# A Minibinder for a MerR Family Transcriptional Regulator from a Chloroflexota Bacterium

The target is a MerR family transcriptional regulator from a Chloroflexota bacterium.

Target sequence: MAGGVGLAVKAVRAETRGDRATIRIGDLAKRTGLTVRTIRYYEELGLLESVKRLDGGVRVYTNDDMRRLRFIQRLKMLGLSLQEMLELEGLYRKERTNRAVLPKLIEMLDRHLAQIGDHLAELEGLRDQIKGERERIAVRLLQEGTATE

Binder sequence at the start: HKLDGPEGKAAVEFIIPYIEATLPIIKAFAENGNLENAKDLGEKMIQNADAVIAHLGGPARETAERLADEAMEETVRIIKANS

A model of the two together, with the target as the first chain:
Amino acid sequence: MAGGVGLAVKAVRAETRGDRATIRIGDLAKRTGLTVRTIRYYEELGLLESVKRLDGGVRVYTNDDMRRLRFIQRLKMLGLSLQEMLELEGLYRKERTNRAVLPKLIEMLDRHLAQIGDHLAELEGLRDQIKGERERIAVRLLQEGTATE
Amino acid sequence: HKLDGPEGKAAVEFIIPYIEATLPIIKAFAENGNLENAKDLGEKMIQNADAVIAHLGGPARETAERLADEAMEETVRIIKANS
């Protein structure tokens, strides 16, 4: 490898599975609906494993990078935190198999479902309290309006 | 749809105090070992700033972009320093 020349290294790395680092960060942002800044943030936190640069320092990405980012977006929509997503990514890198990752993901989702269930119960209780108080006030108002004294 | 006059300047002036109020909270989370909340609040701050920036044009947008970049880089530095 020519020392310090990133383009030649990127070309060699891109031979894996035919996936080439050809997607510029601006196009990646447009295709994912994320901002460039959010993608850079995810990179800095380690959610994206590789950053490749062309001559002139332009960031480029592979189709695998795109699939990872879309997976991250799906996990975010399911309510996972960045820390939980980093934990899953770390586990996948260590084990290289879904065997360890999927049970952990199910555990995380079950925790989130339980939290949602608790919040729904709290909201239902508040609704019932408001209905009850409203009815008591309505009855009192009617009693005062029908008093013949 | 782009705000590049007095309305754009006002929007930038809103972004500044928002970032200034949020970064210390991120730092407090990170220094107290709550990296999960630090990372999530950092993401929210970035996304909220970007939502405003999407409506800006001209010098207002350029200023807001720079502020948001600096805020993101500071957040990352805080998180890495406490990881």
């Amino acid at each position: 490898m020519a020392g310090g020349v990133g383009l030649a290294v990127k070309a060699v790395r891109a031979e894996t599975r035919g996936d080439r680092a050809t997607i510029r960060i601006g196009d990646l942002a447009k295709r994912t609906g994320l901002t460039v800044r959010t993608i850079r943030y995810y990179e800095e936190l380690g959610l994206l494993e590789s950053v490749k640069r062309l001559d002139g320092g332009v960031r480029v990405y592979t189709n695998d990078d795109m699939r990872r980012l879309r997976f991250i977006q799906r996990l975010k929509m399911l309510g996972l935190s960045l820390q939980e997503m980093l934990e899953l990514e770390g586990l996948y890198r260590k084990e290289r198999t879904n065997r360890a990752v999927l049970p952990k993901l199910i555990e995380m989702l079950d925790r989130h479902l339980a939290q949602i269930g608790d919040h729904l119960a709290e909201l239902e209780g508040l609704r019932d309290q408001i209905k009850g108080e409203r009815e008591r006030i309505a009855v009192r108002l009617l009693q005062e309006g029908t008093a013949t004294e | 749809h782009k705000l590049d006059g007095p309305e754009g300047k006002a929007a930038v002036e809103f972004i500044i105090p928002y970032i200034e109020a949020t970064l210390p909270i991120i730092k407090a989370f990170a220094e107290n070992g709550n990296l999960e909340n630090a990372k999530d609040l950092g993401e929210k701050m970035i996304q909220n700033a970007d939502a405003v920036i999407a409506h800006l044009g001209g010098p207002a947008r350029e200023t807001a972009e720079r502020l948001a970049d600096e805020a993101m880089e500071e957040t990352v530095r805080i998180i890495k320093a406490n990881s």

Every structure and every verdict below is a prediction model's opinion of the interface, not a laboratory measurement.

1. Problem: The first mutant carries two substitutions in the binder, E43R and K80Y. Glu43, on helix 2, packs against the target's Tyr41, Tyr42 and Leu82, hydrogen-bonds to Tyr42 and forms a salt bridge with the target's Lys76. Lys80, on helix 3, forms a salt bridge with the target's Glu44. What happens to the interface when both side chains change?

Solution: The mutant scores far below the parent sequence, which stays in place. The model finds no placement it trusts, so no new contacts can be read. A likely reason is charge: Arg43 would bring a positive group towards Lys76, while Tyr80 has no charge to offer Glu44. The pair is tested together, so the blame cannot be divided.

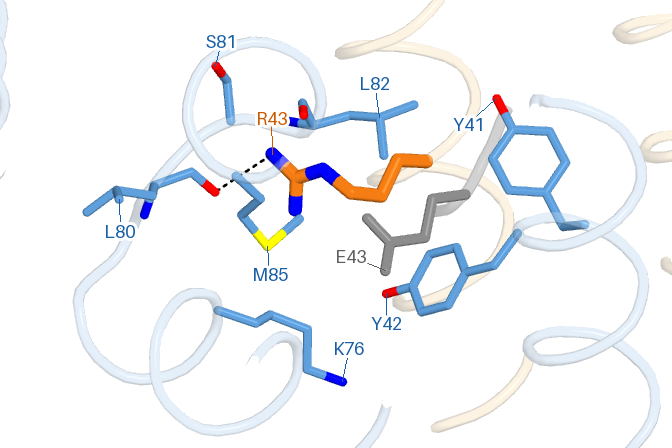
Close-up of E43R, with the old side chain in gray, the new one in orange and target residues, including Tyr41, Tyr42, Lys76 and Leu82, in blue. Throughout, dashed lines are the polar contacts of just the one model drawn; the description keeps to bonds found in a majority of the models.

2. Problem: Met72 sits on the binder's helix 3 and packs against three target residues, Arg37, Arg40 and Tyr41. The next mutant has the single substitution M72R. How does a long, charged side chain fare here?

Solution: M72R is predicted to diminish binding, and the parent sequence is kept. The modelled pose is too uncertain to show where Arg72 goes. The probable cause is repulsion, since the new positive charge would sit close to two target arginines. Here only one residue changes, so the loss belongs to it.

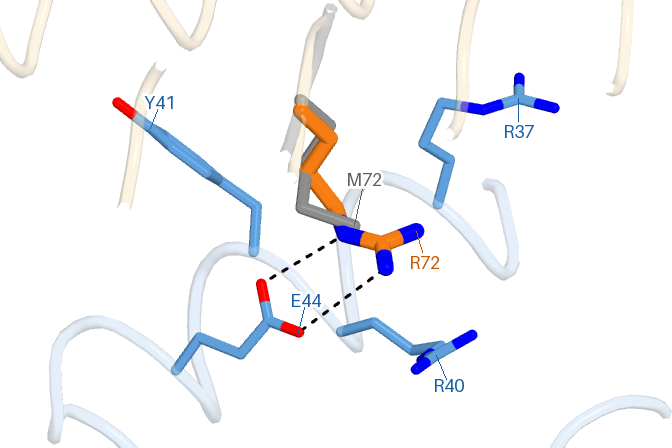
Close-up of M72R near target residues Arg37, Arg40, Tyr41 and Glu44.

3. Problem: Two substitutions come together, G42P and D69M. Gly42, in helix 2, makes only slight contact with the target's Tyr41. Asp69, in helix 3, forms salt bridges with both Arg37 and Arg40 of the target. Does the complex tolerate the exchange?

Solution: The modelled interface deteriorates, and the parent sequence stands. No reliable set of contacts emerges for either new residue. Methionine cannot pair with the two arginines, which may account for part of the loss, but proline within a helix is also a risk, and this mutant does not separate the two.

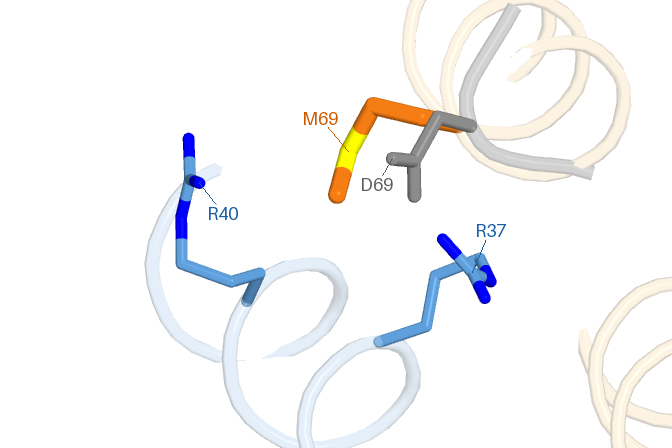
Close-up of D69M beside target residues Arg37 and Arg40.

4. Problem: On helix 3, the substitutions A68E and E73W are made at once. Ala68 is a small residue packed against the target's Arg37, and Glu73 forms a salt bridge with the target's Arg40. What do a larger acid and a large aromatic ring do in these places?

Solution: The pair is predicted to destabilize the complex severely, so neither change is carried forward. The model cannot settle on how this mutant docks. Glu68 has a suitable charge for Arg37, so charge alone does not explain the fall; the added bulk at both positions is a more plausible reason, though which residue matters more is unknown.

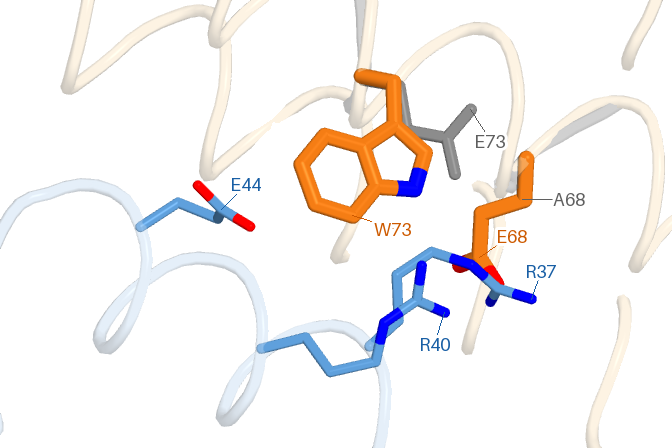
Close-up of E73W and A68E laid onto the earlier design's pose, with target residues Arg37, Arg40 and Glu44.

5. Problem: Glu43 and Glu73 change together, as E43Q and E73R. In the parent sequence, Glu43 packs on the target's Tyr41, Tyr42 and Leu82, hydrogen-bonds to Tyr42 and pairs with Lys76, while Glu73 pairs with Arg40. Can the interface do without these two negative charges?

Solution: Predicted affinity falls, and the parent sequence remains the one to build on. The new contacts are left unresolved. Glutamine is close to glutamate in size but uncharged, and Arg73 would place like charge near Arg40, so lost charge pairing is the natural suspect. The share of each substitution stays open.

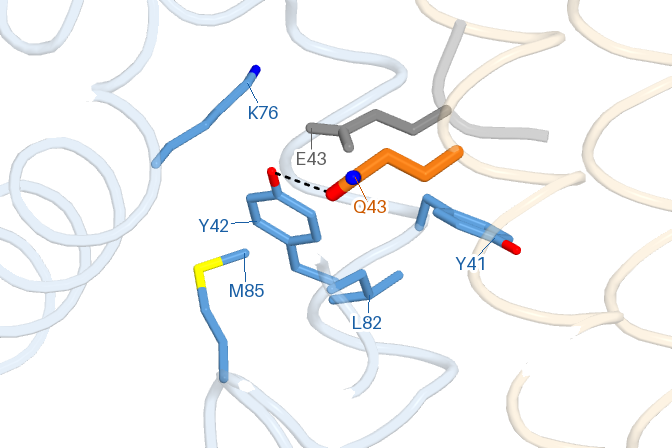
Close-up of E43Q with target residues Tyr41, Tyr42, Lys76, Leu82 and Met85.

6. Problem: This mutant combines I53Y on helix 2 with M72I on helix 3. Ile53 lies at the edge of the interface, with a light touch on the target's Arg37. Met72 packs against Arg37, Arg40 and Tyr41. Is one hydrophobic residue as good as another at position 72, and does an aromatic ring help at 53?

Solution: The mutant falls far short of the parent sequence, which is retained. The prediction gives no dependable view of either residue. Isoleucine keeps the hydrophobic character of methionine, so polarity does not explain the drop at 72, and the larger Tyr53 may be at fault instead. The contacts do not decide between them.

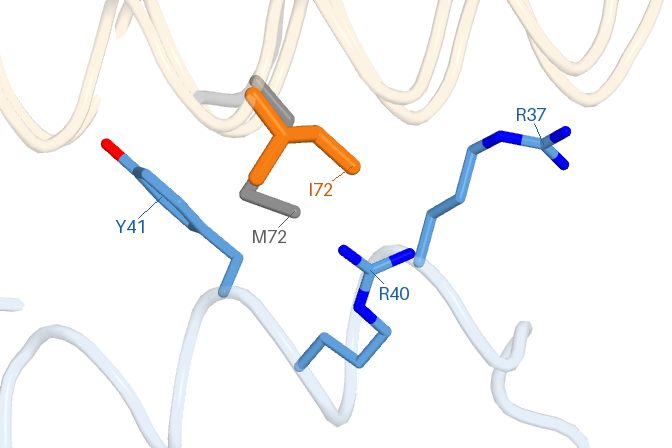
Close-up of M72I near target residues Arg37, Arg40 and Tyr41.

7. Problem: Positions 53 and 73 are now changed as I53M and E73H. Ile53 only grazes the target's Arg37, whereas Glu73 holds a salt bridge with Arg40. What follows when the first becomes methionine and the second histidine?

Solution: The mutant is predicted to boost binding, and both substitutions enter the parent sequence. Met53 still makes just a light contact with Arg37. His73 gives up the salt bridge and keeps only a slight touch on Arg40. These contacts do not explain the gain, and the credit cannot be assigned to either residue.

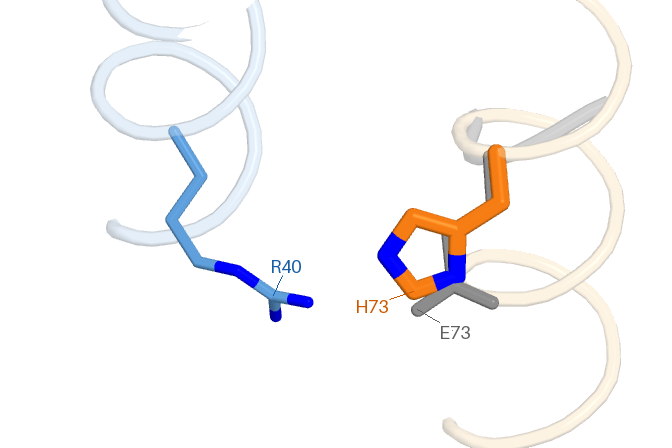
Close-up of E73H beside target residue Arg40.

8. Problem: Lys39, on helix 2, lies over a hydrophobic part of the target. It packs on Leu45, Leu82 and Leu86 and hydrogen-bonds to Gln83, while its backbone hydrogen-bonds to Tyr41. What does the single substitution K39M do?

Solution: K39M scores above the parent sequence and replaces it. Met39 keeps the backbone hydrogen bond to Tyr41 and packs on Leu82, Gln83 and Leu86, losing the side-chain hydrogen bond to Gln83. Elsewhere, the binder's His73 gains a hydrogen bond to the target's Glu44, and Lys80 trades its salt bridge with Glu44 for a hydrogen bond to that residue's backbone. The likely benefit is an uncharged, hydrophobic side chain against leucines.

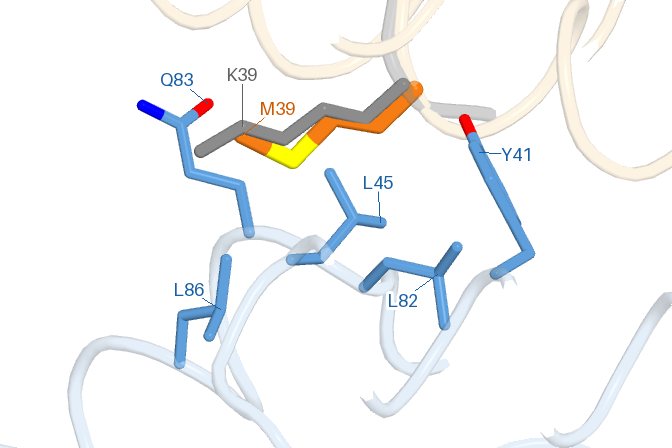
Close-up of K39M with target residues Tyr41, Leu45, Leu82, Gln83 and Leu86.

9. Problem: The substitutions are L35F on helix 2 and E65P on helix 3. Leu35 has little contact with the target, just a brush against Gln83. Glu65 binds the target's Arg37 twice, by a backbone hydrogen bond and by a salt bridge. How much does the interface depend on them?

Solution: Predicted affinity drops steeply, and the parent sequence is unchanged. No trustworthy pose shows what Phe35 or Pro65 would touch. Proline has no charge to pair with Arg37 and fits poorly inside a helix, so it is a reasonable suspect, but L35F is not cleared.

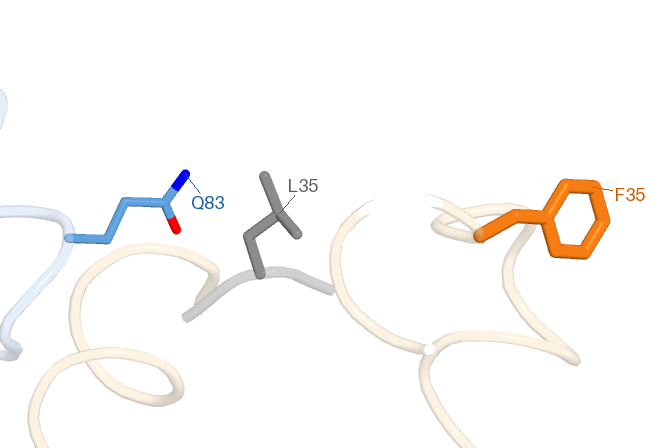
Close-up of L35F laid onto the earlier design's pose, with target residue Gln83.

10. Problem: Leu35 is changed again, now as L35I, together with I46K. Leu35 lightly meets the target's Gln83; Ile46, also on helix 2, packs on Arg37 and Tyr41. What does the model make of a lysine at 46?

Solution: The modelled interface deteriorates sharply, and the mutant is set aside. Its contacts cannot be assigned with confidence. Lys46 would bring positive charge towards Arg37, which probably hurts, although the part played by L35I is not isolated.

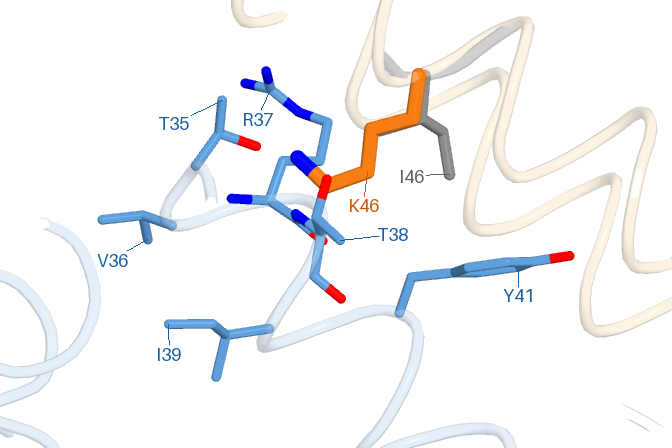
Close-up of I46K laid onto the earlier design's pose, with target residues including Arg37 and Tyr41.

11. Problem: E43L is made alone. Glu43 packs on the target's Tyr41, Tyr42 and Leu82, with a hydrogen bond to Tyr42 and a salt bridge to Lys76. Can packing by itself hold this position?

Solution: The substitution is predicted to destabilize the complex, so Glu43 stays. Leu43 still packs on Tyr41, Tyr42 and Leu82, and on Lys76 as well, but the hydrogen bond and the salt bridge are gone. As the packing survives, the loss of polar pairing is the probable cause.

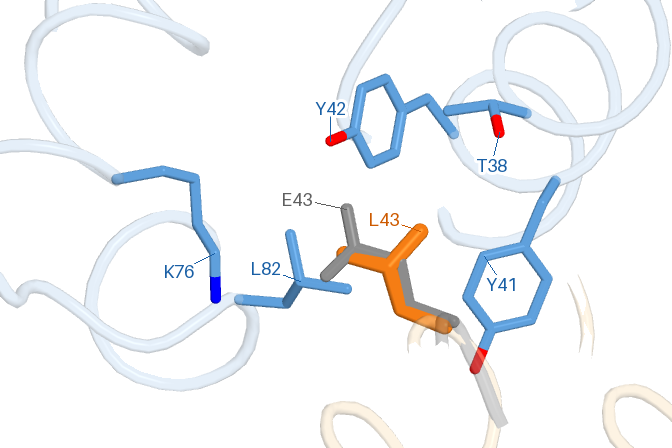
Close-up of E43L with target residues Thr38, Tyr41, Tyr42, Lys76 and Leu82.

12. Problem: Glu65 meets the target's Arg37 through a backbone hydrogen bond and a salt bridge. The substitution E65D keeps the charge and shortens the side chain. Does the length matter?

Solution: The mutant scores level with the parent sequence, and the change is not adopted. Asp65 makes the same backbone hydrogen bond and the same salt bridge to Arg37. With charge and contacts preserved, a flat result is unsurprising.

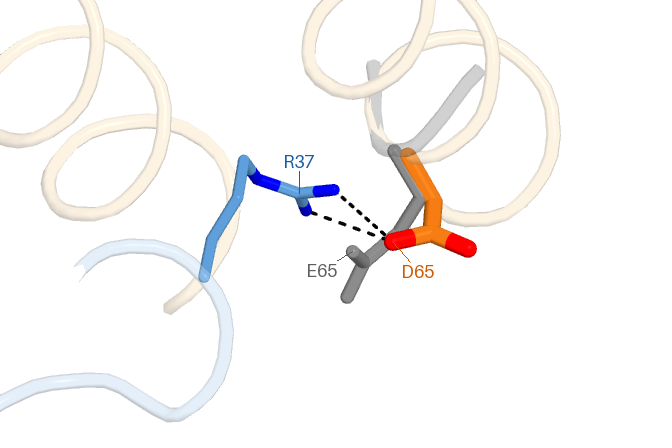
Close-up of E65D beside target residue Arg37.

13. Problem: Two asparagines are introduced on helix 3, E65N and T75N. Glu65 has its backbone hydrogen bond and salt bridge with Arg37, and Thr75 packs on the target's Tyr41. What is the net effect?

Solution: Predicted affinity neither rises nor falls appreciably, and the parent sequence is kept. Asn65 retains the backbone hydrogen bond and replaces the salt bridge with a hydrogen bond to Arg37. Asn75 still packs on Tyr41 and adds a hydrogen bond to it. The swap of polar contacts may roughly balance, but the two effects are not measured apart.

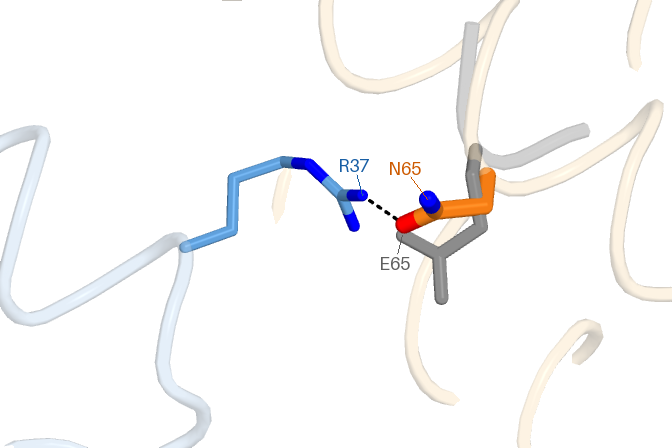
Close-up of E65N beside target residue Arg37.

14. Problem: On helix 2, I46D joins M53W. Ile46 packs on the target's Arg37 and Tyr41, and Met53 makes slight contact with Arg37. Does an acid near that arginine, with a large ring nearby in the sequence, serve the binder?

Solution: Binding is predicted to diminish greatly, and neither substitution is kept. The docking is too unsure to give contacts. Asp46 has the right charge for Arg37, but it lacks isoleucine's hydrophobic surface, which may cost more; the bulk of Trp53 could also contribute.

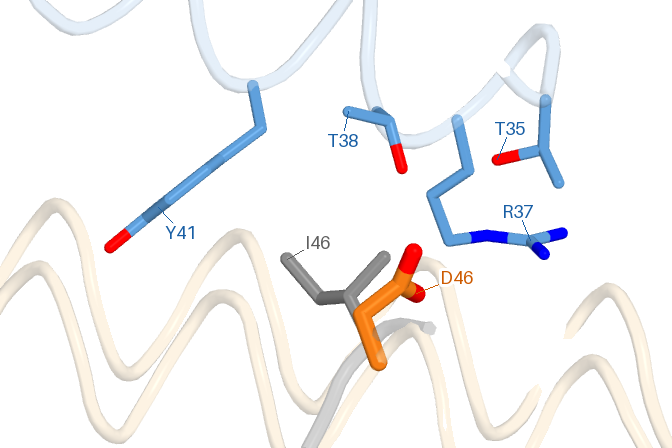
Close-up of I46D laid onto the earlier design's pose, with target residues Thr35, Arg37, Thr38 and Tyr41.

15. Problem: D69Y and V76N alter helix 3 in two places. Asp69 forms salt bridges with the target's Arg37 and Arg40, and Val76 packs on Tyr41 and Glu44. Which contacts survive?

Solution: None can be named, because the model does not commit to a pose. The mutant ranks far below the parent sequence, which is retained. Tyr69 has no negative charge for the two arginines, a probable source of trouble, while the weight of V76N remains unknown.

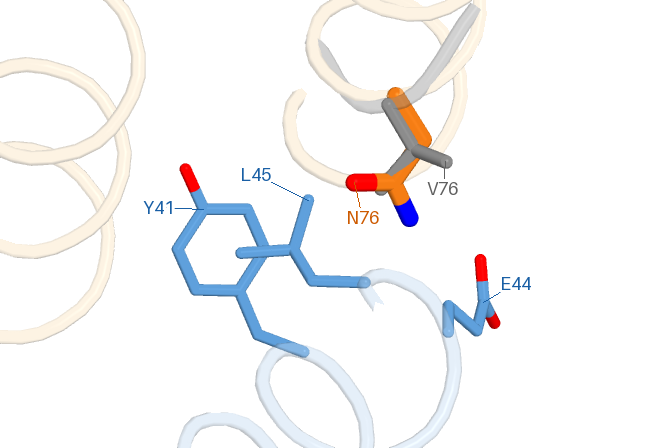
Close-up of V76N laid onto the earlier design's pose, with target residues Tyr41, Glu44 and Leu45.

16. Problem: E43K and I46L are combined on helix 2. Glu43 has its packing on Tyr41, Tyr42 and Leu82, its hydrogen bond to Tyr42 and its salt bridge with Lys76. Ile46 packs on Arg37 and Tyr41. What does this pair do?

Solution: It is predicted to destabilize the complex badly, and the parent sequence holds. The new side chains have no dependable placement. Lys43 would face the target's Lys76 with like charge, the clearest likely fault; Leu46 remains hydrophobic, though its effect is not shown separately.

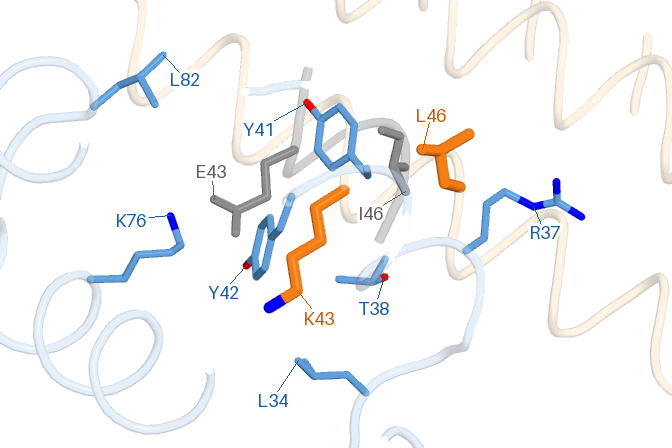
Close-up of E43K and I46L with target residues including Arg37, Tyr41, Tyr42, Lys76 and Leu82.

17. Problem: The mutant has D40E on helix 2 and G57S in a loop. In the current parent sequence, Asp40 only skims the target's Ser81 and Leu82, and Gly57 has no lasting contact with the target. What can one extra carbon at position 40 change?

Solution: The modelled interface improves, and both substitutions are carried forward. Glu40 forms a salt bridge with Lys76, packs on Ser81 and hydrogen-bonds to the backbone of Leu82. Ser57, like the glycine, has no steady contact. The longer acid's reach to Lys76 is a plausible reason, but G57S travels with it and may have some effect.

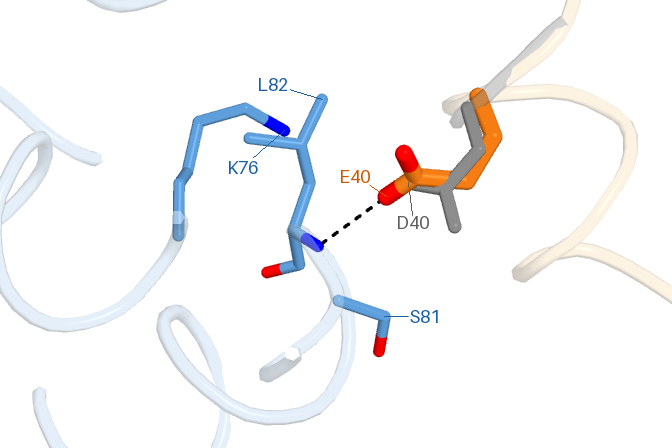
Close-up of D40E with target residues Lys76, Ser81 and Leu82.

18. Problem: Met39 is replaced in the single substitution M39V. It packs on the target's Leu82, Gln83 and Leu86, and its backbone hydrogen-bonds to Tyr41. Will a smaller hydrophobic residue do?

Solution: M39V scores far below the parent sequence and is rejected. Val39 keeps the backbone hydrogen bond and the contact with Leu82, but loses Gln83 and Leu86. The binder's Glu36 also loses its hydrogen bond to Ser81 and its packing on Gln83. Valine is probably too short to cover this surface.

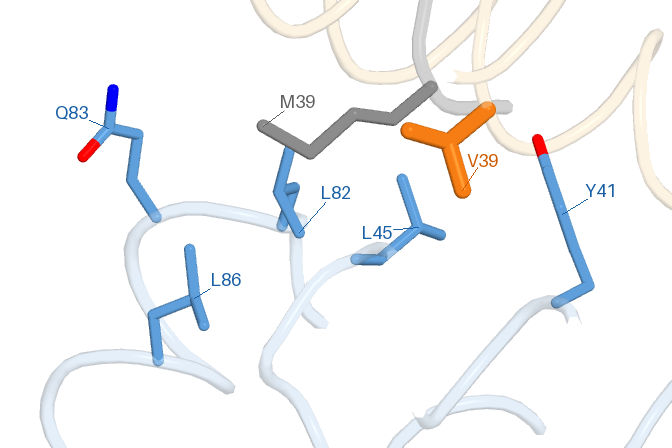
Close-up of M39V with target residues Tyr41, Leu45, Leu82, Gln83 and Leu86.

The best design overall is therefore the mutant from problem 17, which scores far above the starting sequence. It carries K39M, D40E, I53M, G57S and E73H.

Final binder sequence: HKLDGPEGKAAVEFIIPYIEATLPIIKAFAENGNLENAMELGEKMIQNADAVMAHLSGPARETAERLADEAMHETVRIIKANS

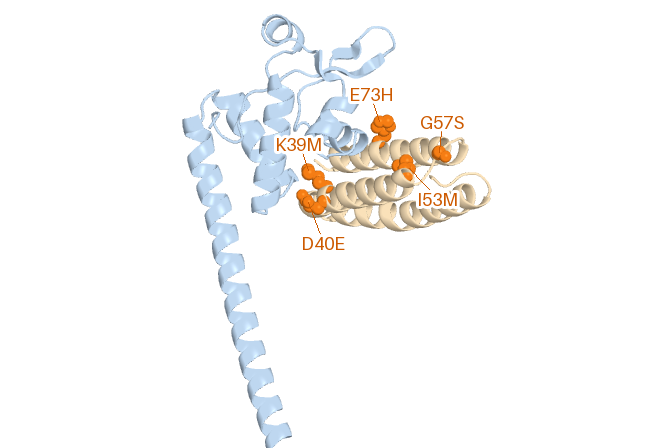
The whole final complex, with the target in pale blue, the binder in pale orange and the side chains that differ from the start as orange spheres.

What this target wants from a binder

The predictions favor two binder helices that match the target's charges around a hydrophobic center. On helix 2, position 39 wants a long, uncharged hydrophobic side chain: methionine is predicted to beat lysine, and valine is far worse. Position 43 wants glutamate, which both packs and pairs with Lys76; leucine alone loses ground, and glutamine, lysine and arginine all fall in paired mutants. Glutamate at 40 appears to add a second partner for Lys76, though it arrives with G57S. Isoleucine at 46 is best left alone, since lysine, aspartate and leucine all sit in much weaker pairs.

On helix 3, position 72 wants a hydrophobic residue, preferably methionine, and not arginine. Position 69 probably needs its acid for Arg37 and Arg40. Position 65 is more forgiving: aspartate is neutral alone, and asparagine is neutral alongside T75N. Histidine at 73 belongs to a favorable pair, whereas tryptophan and arginine there belong to poor ones.

Above all, avoid placing new positive charge near Arg37, Arg40 or Lys76, and be wary of proline within the helices.